# Reading a Minibinder's Interface with an Acyl Carrier Protein

The starting design is a 78-residue minibinder that lays its second and third helices against a Streptomyces acyl carrier protein. All structures here are modelled, and every effect on binding is a prediction, not a measurement.

Target sequence: MSQDQIFQTLKEVFVDVVPEVEIDRITLQDSMRDLGANSIDRAEIITETMEQLDIALPMVSFAEARNIGDIVAVLAGEGA

Starting binder: SEEELKELYEELKERVIKFAIERLKVEEMEEEERKEALKEVDKLAEILAKSFVEDSVQYPNTPFSDEYIKRVVNLWLQ

This is the structural model for those sequences.
């Protein structure tokens, strides 16, 4: 599954959880916190994105992610 | 202040540990399993307490109620 496919799904989930954000304004360099996602929102976005993509990773895999690009890379199996 | 953030971090870390132990039923585990679970709980608590402190700076009105913390812990452990 390509990183672009993962990113598109994450953006769709993001705006479902944080509807104040316009989907076209979301970039890989953005942090979810800076876009307005609190700790609950961020956990919900990651878990729902994994569910929609049928990806099973422990949440600790995302602990070092600084931005959406890092999260996408982890989901694609390319994050350390 | 830095002192206040450090105190908040330690408070939130302890609360995360408590909820994670409760959620995972760590006290019902055999000794070796319990030791491993406590290591994972400590790791989780450091991650989440740091995240909460960062949220308190970015969103100063965040209420760190037991319900809020439990919700986040449960999402991380599901």
């Amino acid at each position: 599954m390509s990183q672009d496919q993962i990113f598109q799904t994450l953006k769709e989930v993001f705006v479902d959880v944080v509807p104040e954000v316009e989907i076209d304004r979301i970039t890989l360099q953005d942090s979810m916190r800076d876009l307005g996602a609190n700790s609950i929102d961020r956990a919900e976005i990651i878990t729902e994105t994994m569910e929609q993509l049928d990806i099973a990773l422990p949440m600790v895999s995302f602990a070092e992610a600084r931005n959406i690009g890092d999260i996408v890379a982890v989901l694609a199996g390319e994050g350390a | 202040s830095e002192e206040e953030l450090k105190e908040l971090y330690e408070e939130l870390k302890e609360r995360v540990i408590k909820f994670a132990i409760e959620r995972l039923k760590v006290e019902e585990m055999e000794e070796e399993e319990r030791k491993e679970a406590l290591k994972e709980v400590d790791k989780l608590a450091e991650i989440l307490a740091k995240s909460f402190v960062e949220d308190s700076v970015q969103y100063p009105n965040t209420p760190f109620s037991d319900e809020y913390i439990k919700r986040v812990v449960n999402l991380w452990l599901q």

The binder's helix 2 and the loop after it meet a polar patch around the target's Arg33, Ser39 and Arg42. Helix 3 covers a more hydrophobic stretch, formed by the target's Ile40, Ala43, Met59 and Val60, with Glu44 alongside. Each mutant is made from and compared with the baseline, the best design so far.

## 1. Glu54→Ile + Leu75→Met

The binder's Glu54, in helix 2, forms a salt bridge with target Arg33, while its Leu75, in helix 3, rests against target Ala43 and Glu44. What is the expected affinity change for Glu54→Ile + Leu75→Met?

A decrease. The mutant has no reliable pose from which to read contacts. Isoleucine cannot keep the charge pair, but either edit could be responsible.

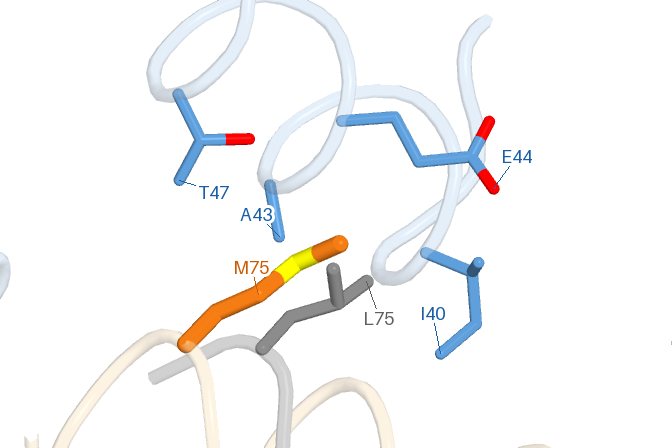
Leu75→Met, with the old side chain in gray, the new one in orange, and target Ile40, Ala43, Glu44 and Thr47 in blue. These views use one predicted model apiece and draw its polar contacts as dashes; the discussion ignores those that don't recur across predictions.

## 2. Leu75→Asn + Gln78→Ser

Leu75 covers target Ala43, and the binder's last residue, Gln78, only grazes target Thr47. With Leu75→Asn + Gln78→Ser, would the binder be predicted to hold on more firmly?

No, less firmly, and its placement becomes uncertain. A polar amide is plausibly a poor partner for alanine's methyl group, though the serine may also contribute.

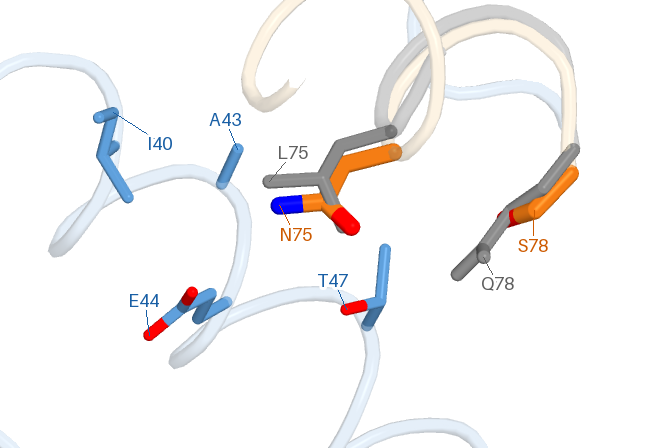
Leu75→Asn + Gln78→Ser beside target Ile40, Ala43, Glu44 and Thr47.

## 3. Phe52→Trp + Asp55→Glu

In binder helix 2, Phe52 leans on target Ser39. Asp55 hydrogen-bonds to that serine and pairs with target Arg33 and Arg42. What happens to predicted affinity when Phe52→Trp + Asp55→Glu is introduced?

It falls, and no dependable binding arrangement emerges. Both edits preserve chemical character while adding size, so this patch may have little room to spare.

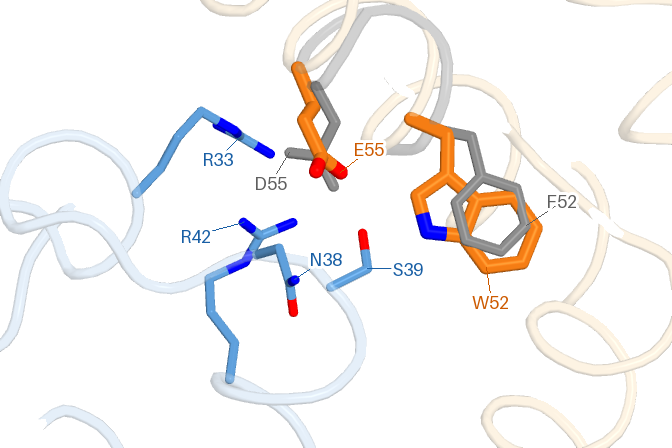
Phe52→Trp + Asp55→Glu laid onto the baseline's pose, with target Arg33, Asn38, Ser39 and Arg42.

## 4. Leu75→Phe + Gln78→Lys

The binder's Leu75 lies against target Ala43 and Glu44, and its Gln78 brushes target Thr47. How does Leu75→Phe + Gln78→Lys change expected affinity?

It probably lowers it. The complex is too uncertain to show new contacts. A rigid ring may fit poorly where leucine sits, but its effect cannot be separated from the lysine's here.

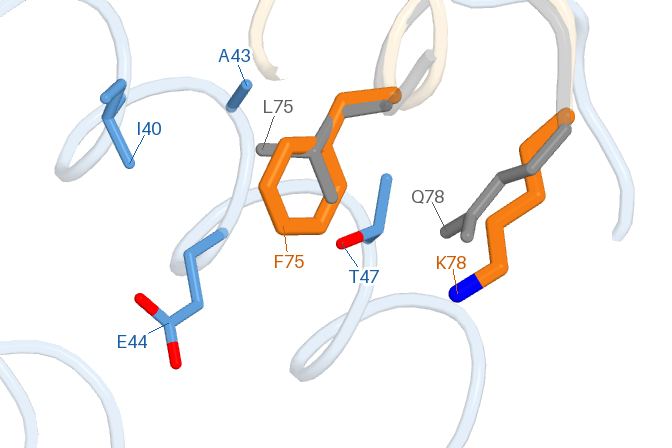
Leu75→Phe + Gln78→Lys near target Ile40, Ala43, Glu44 and Thr47.

## 5. Trp76→Ile

Trp76, near the end of binder helix 3, lies across target Met59 and Val60. What affinity change is expected for Trp76→Ile?

A decrease, with no well-defined pose. Isoleucine is hydrophobic too, which suggests that this patch needs the breadth or reach of tryptophan's rings as well as their greasiness.

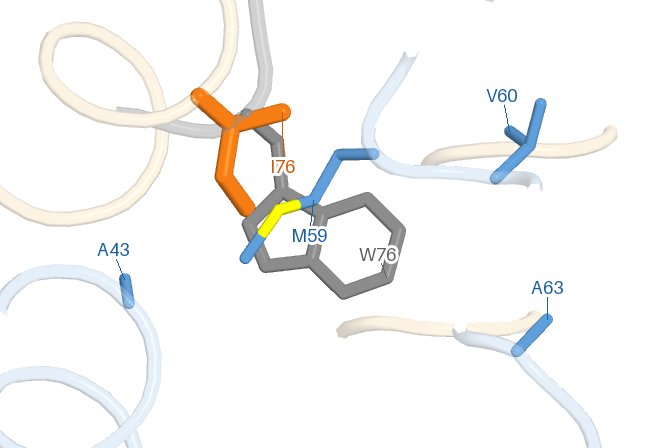
Trp76→Ile with target Ala43, Met59, Val60 and Ala63.

## 6. Arg71→Asn

Arg71, in binder helix 3, touches target Ile40 and forms a salt bridge with target Glu44. Would Arg71→Asn give a firmer predicted hold?

Yes, much firmer, and this mutant becomes the baseline. Asn71 keeps the Ile40 contact but gives up the salt bridge. The binder also loses hydrogen bonds from Ser51 to target Ser39 and from Asp55 to that serine's backbone, along with Glu54's packing against target Arg33. These contacts do not explain the gain.

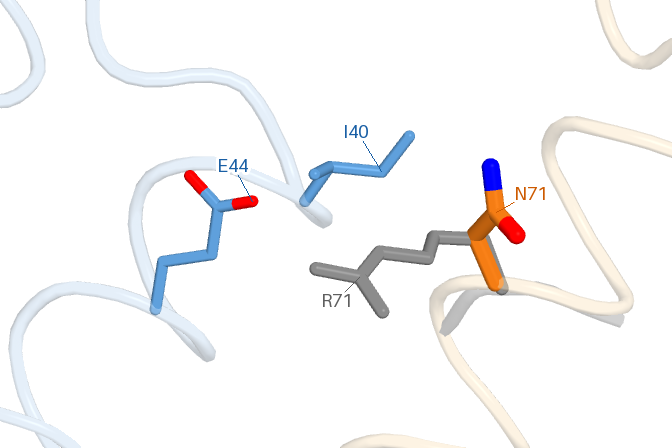
Arg71→Asn beside target Ile40 and Glu44.

## 7. Glu54→Lys

In the new baseline, the binder's Glu54 pairs with target Arg33 and Arg66. What happens to computed affinity with Glu54→Lys?

It falls sharply. The binder adopts a different pose, with Lys54 hydrogen-bonding to the backbone of target Ile55 and touching target Ala56. Reversing the charge likely turns attraction to the arginines into repulsion.

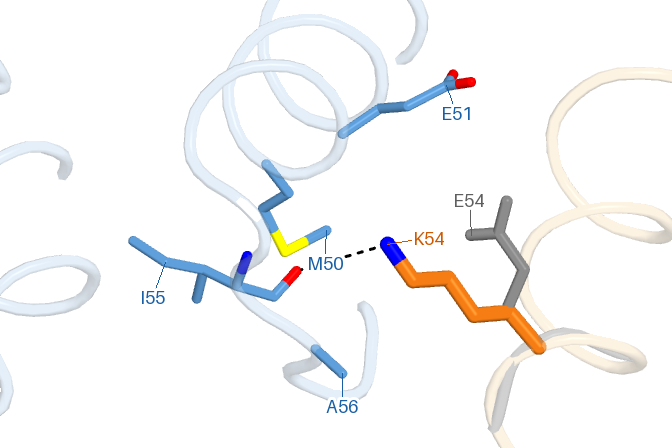
Glu54→Lys, with the old binder laid onto the new pose, near target Met50, Glu51, Ile55 and Ala56.

## 8. Gln58→Trp + Asn71→Ile

Gln58, at the end of binder helix 2, rests on target Arg33 and hydrogen-bonds to target Asp34. The binder's Asn71 touches target Ile40. How does Gln58→Trp + Asn71→Ile change predicted affinity?

It probably lowers it a great deal. Trp58 meets both Arg33 and Asp34 without the hydrogen bond, and Ile71 still touches Ile40. Hydrophobic groups may suit these charged surroundings poorly, though neither edit is tested alone.

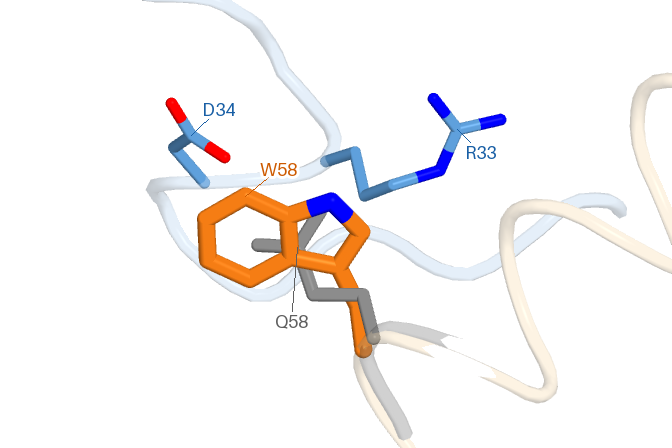
Gln58→Trp against target Arg33 and Asp34.

## 9. Tyr59→Leu + Asn71→Arg

Tyr59, in the binder's loop, lies against target Arg33 and hydrogen-bonds to its backbone, while Asn71 contacts target Ile40. What is the expected affinity change for Tyr59→Leu + Asn71→Arg?

An increase, and both edits enter the baseline. Leu59 nestles against target Arg33, Gly36 and Asn38, and the restored Arg71 pairs again with target Glu44. The binder's Trp76 now reaches target Ala63, although its Ile47 leaves target Val60 and its Gln58 loses the bond to target Asp34.

This mutant differs from the start only by Leu59, so that edit accounts for the advantage over the starting design. Leucine may follow the target's loop more closely than tyrosine can.

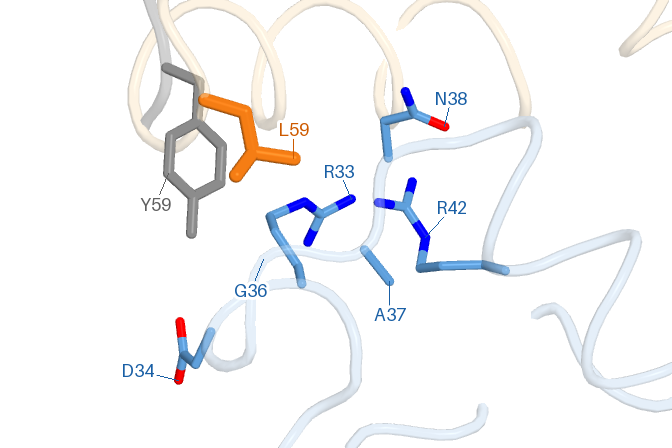
Tyr59→Leu among target Arg33, Asp34, Gly36, Ala37, Asn38 and Arg42.

## 10. Leu75→Phe

The binder's Leu75 now sits against target Ile40 and Ala43. With Leu75→Phe, would the binder be expected to grip more firmly?

No, far less firmly. Phe75 touches target Ala43, Glu44 and Thr47 but leaves Ile40. The ring seems to trade a good hydrophobic partner for more polar neighbours.

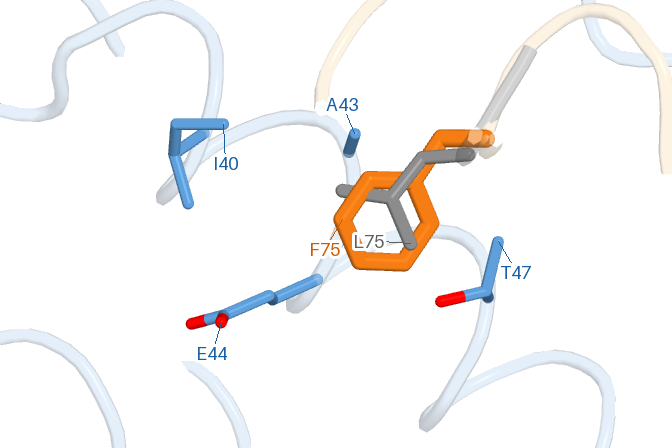
Leu75→Phe with target Ile40, Ala43, Glu44 and Thr47.

## 11. Val72→His

Val72, in binder helix 3, is tucked against target Ser39 and Ile40. What happens to modelled affinity when Val72→His is introduced?

It drops steeply, and the binder cannot be placed with confidence. Histidine is larger and more polar than valine, and probably fits badly where the helices approach each other.

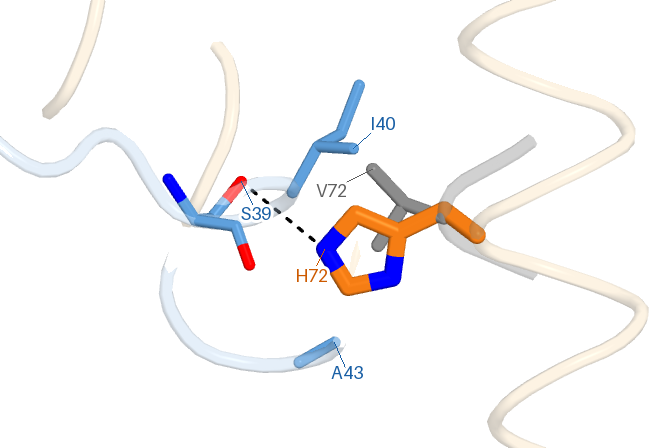
Val72→His near target Ser39, Ile40 and Ala43.

## 12. Arg71→Met

The binder's Arg71 lies along target Ile40 and pairs with target Glu44. How does Arg71→Met change predicted affinity?

It probably lowers it greatly, leaving no trustworthy pose. Methionine cannot form the salt bridge, yet asparagine does well without one in the Tyr59 background. The position may therefore favor a polar side chain more than it requires a charge.

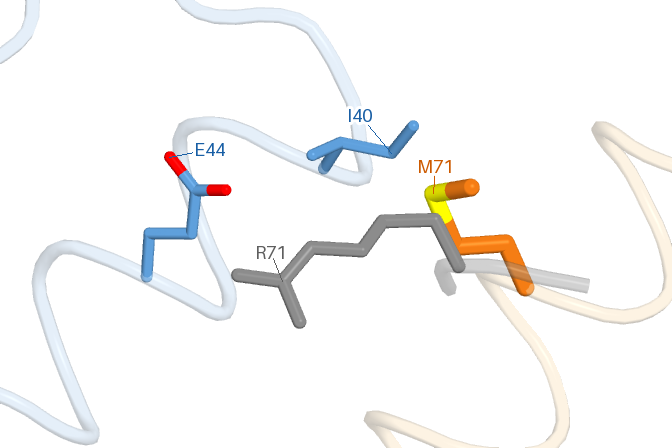
Arg71→Met beside target Ile40 and Glu44.

## 13. Ile47→Met + Leu75→Val

Ile47, in binder helix 2, touches target Ala63, and Leu75 covers target Ile40 and Ala43. What affinity change is expected for Ile47→Met + Leu75→Val?

A large decrease. Met47 makes no lasting contact with the target, while Val75 meets target Ala43 and Met59 but misses Ile40. Either loss of hydrophobic packing could matter.

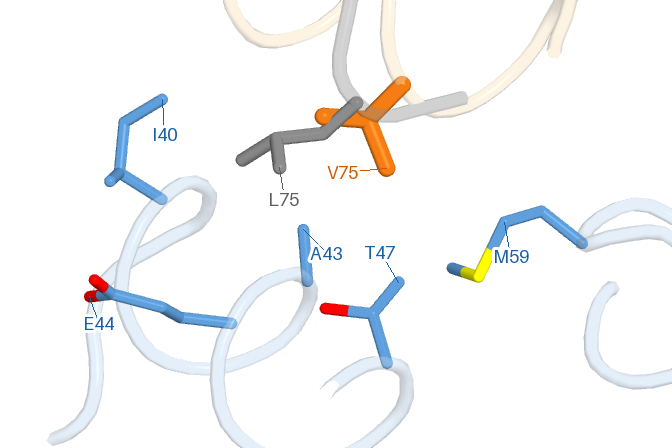
Leu75→Val with target Ile40, Ala43, Glu44, Thr47 and Met59.

## 14. Asp55→Asn

The binder's Asp55 bridges target Arg33 and Arg42 and hydrogen-bonds to target Ser39. Would Asp55→Asn tighten the predicted hold?

No, it loosens it greatly, and the pose becomes unreliable. Asparagine has nearly the same shape but no charge, which points to the paired salt bridges as aspartate's main contribution.

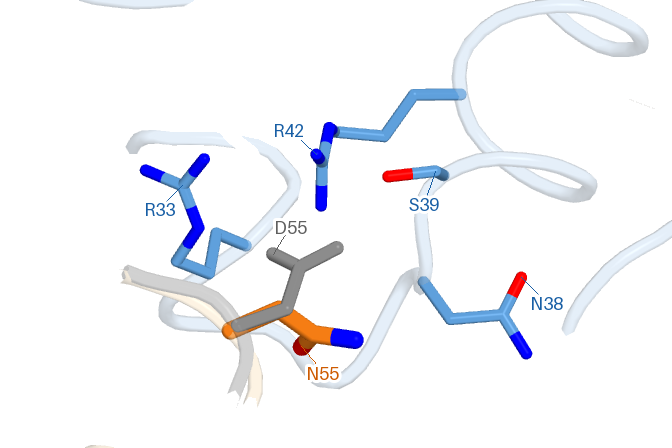
Asp55→Asn laid onto the baseline's pose, with target Arg33, Asn38, Ser39 and Arg42.

## 15. Phe52→Val + Glu54→Thr

The binder's Phe52 rests on target Ser39, and its Glu54 pairs with target Arg33. What happens to computed affinity with Phe52→Val + Glu54→Thr?

It falls a long way, and the pose shifts. Val52 has no steady partner, and Thr54 touches Arg33 without a charge pair. The binder's Trp76 gains target Arg42 and Ala43, but its Asp55 and Tyr68 lose hydrogen bonds to target Ser39, and Tyr68 leaves target Asn38. Both new residues are shorter and β-branched, so they may cost helix stability as well as contact.

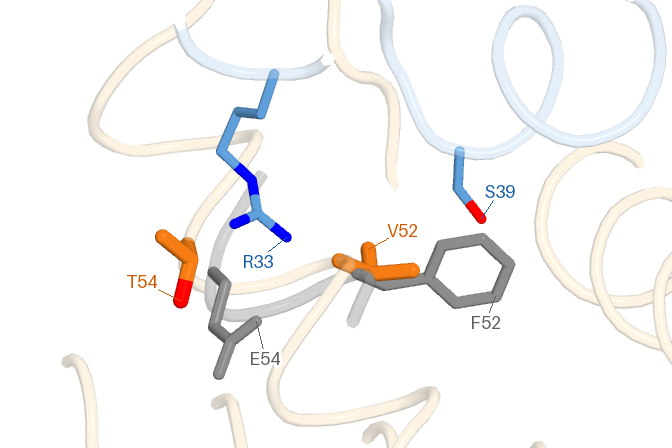
Phe52→Val + Glu54→Thr near target Arg33 and Ser39.

## 16. Leu75→Val

The baseline's Leu75 spans target Ile40 and Ala43. How does Leu75→Val alone change expected affinity?

It probably lowers it substantially. Val75 reaches only Ala43. Target Ser39 gains a hydrogen bond from binder Ser51 but loses packing from binder Tyr68. Valine appears too short to cover Ile40, which could be enough to explain mutant 13 as well.

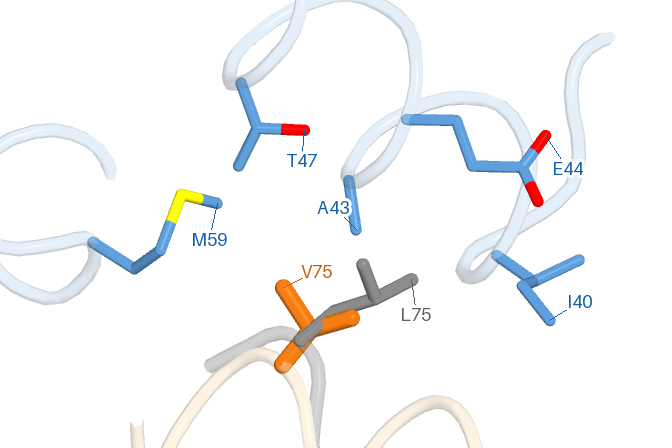
Leu75→Val beside target Ile40, Ala43, Glu44, Thr47 and Met59.

## 17. Phe52→Arg + Trp76→Tyr

The binder's Phe52 meets target Ser39, while its Trp76 covers target Met59, Val60 and Ala63. What is the expected affinity change for Phe52→Arg + Trp76→Tyr?

A large decrease. Arg52 hardly reaches Ser39, and Tyr76 keeps only Met59. Binder Gln58 regains its bond to target Asp34, but binder Tyr68 stops packing against Ser39. Both the smaller ring and a positive charge near the target's arginines are plausible causes.

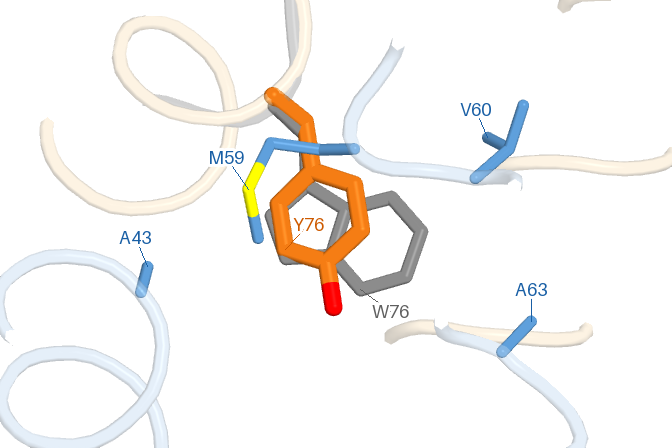
Trp76→Tyr with target Ala43, Met59, Val60 and Ala63.

## The best design and what the target wants

Mutant 9 is the best design, with far stronger predicted binding than the start. Because position 71 returns to arginine, its only net edit is Tyr59→Leu.

Final binder: SEEELKELYEELKERVIKFAIERLKVEEMEEEERKEALKEVDKLAEILAKSFVEDSVQLPNTPFSDEYIKRVVNLWLQ

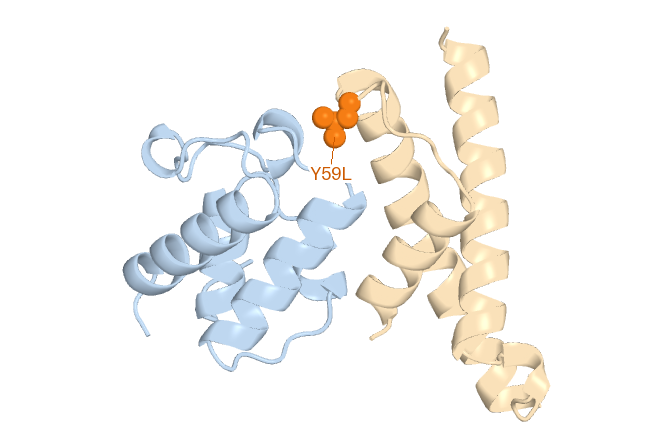
The final complex, with the target in pale blue, the binder in pale orange and the Tyr59→Leu side chain as orange spheres.

At the polar patch, the predictions favor negative charge on the binder: Asp55 between target Arg33 and Arg42, and Glu54 beside Arg33. Next to these, they prefer leucine to tyrosine at binder position 59, against the target's Gly36 and Asn38.

Along helix 3, they favor hydrophobic side chains of particular sizes: compact Val72 against target Ser39 and Ile40, Leu75 across target Ile40 and Ala43, and broad Trp76 over target Met59, Val60 and Ala63. Binder position 71 fares best with a polar residue, arginine or asparagine. The binder's Ile47, Phe52 and Gln58 change only alongside other edits, and its Ser51 and Tyr68 never change, so the value of their contacts is less certain.

The predictions argue against neutralizing Asp55, reversing Glu54's charge, making position 71 hydrophobic, putting histidine at 72, resizing Leu75 or shrinking Trp76.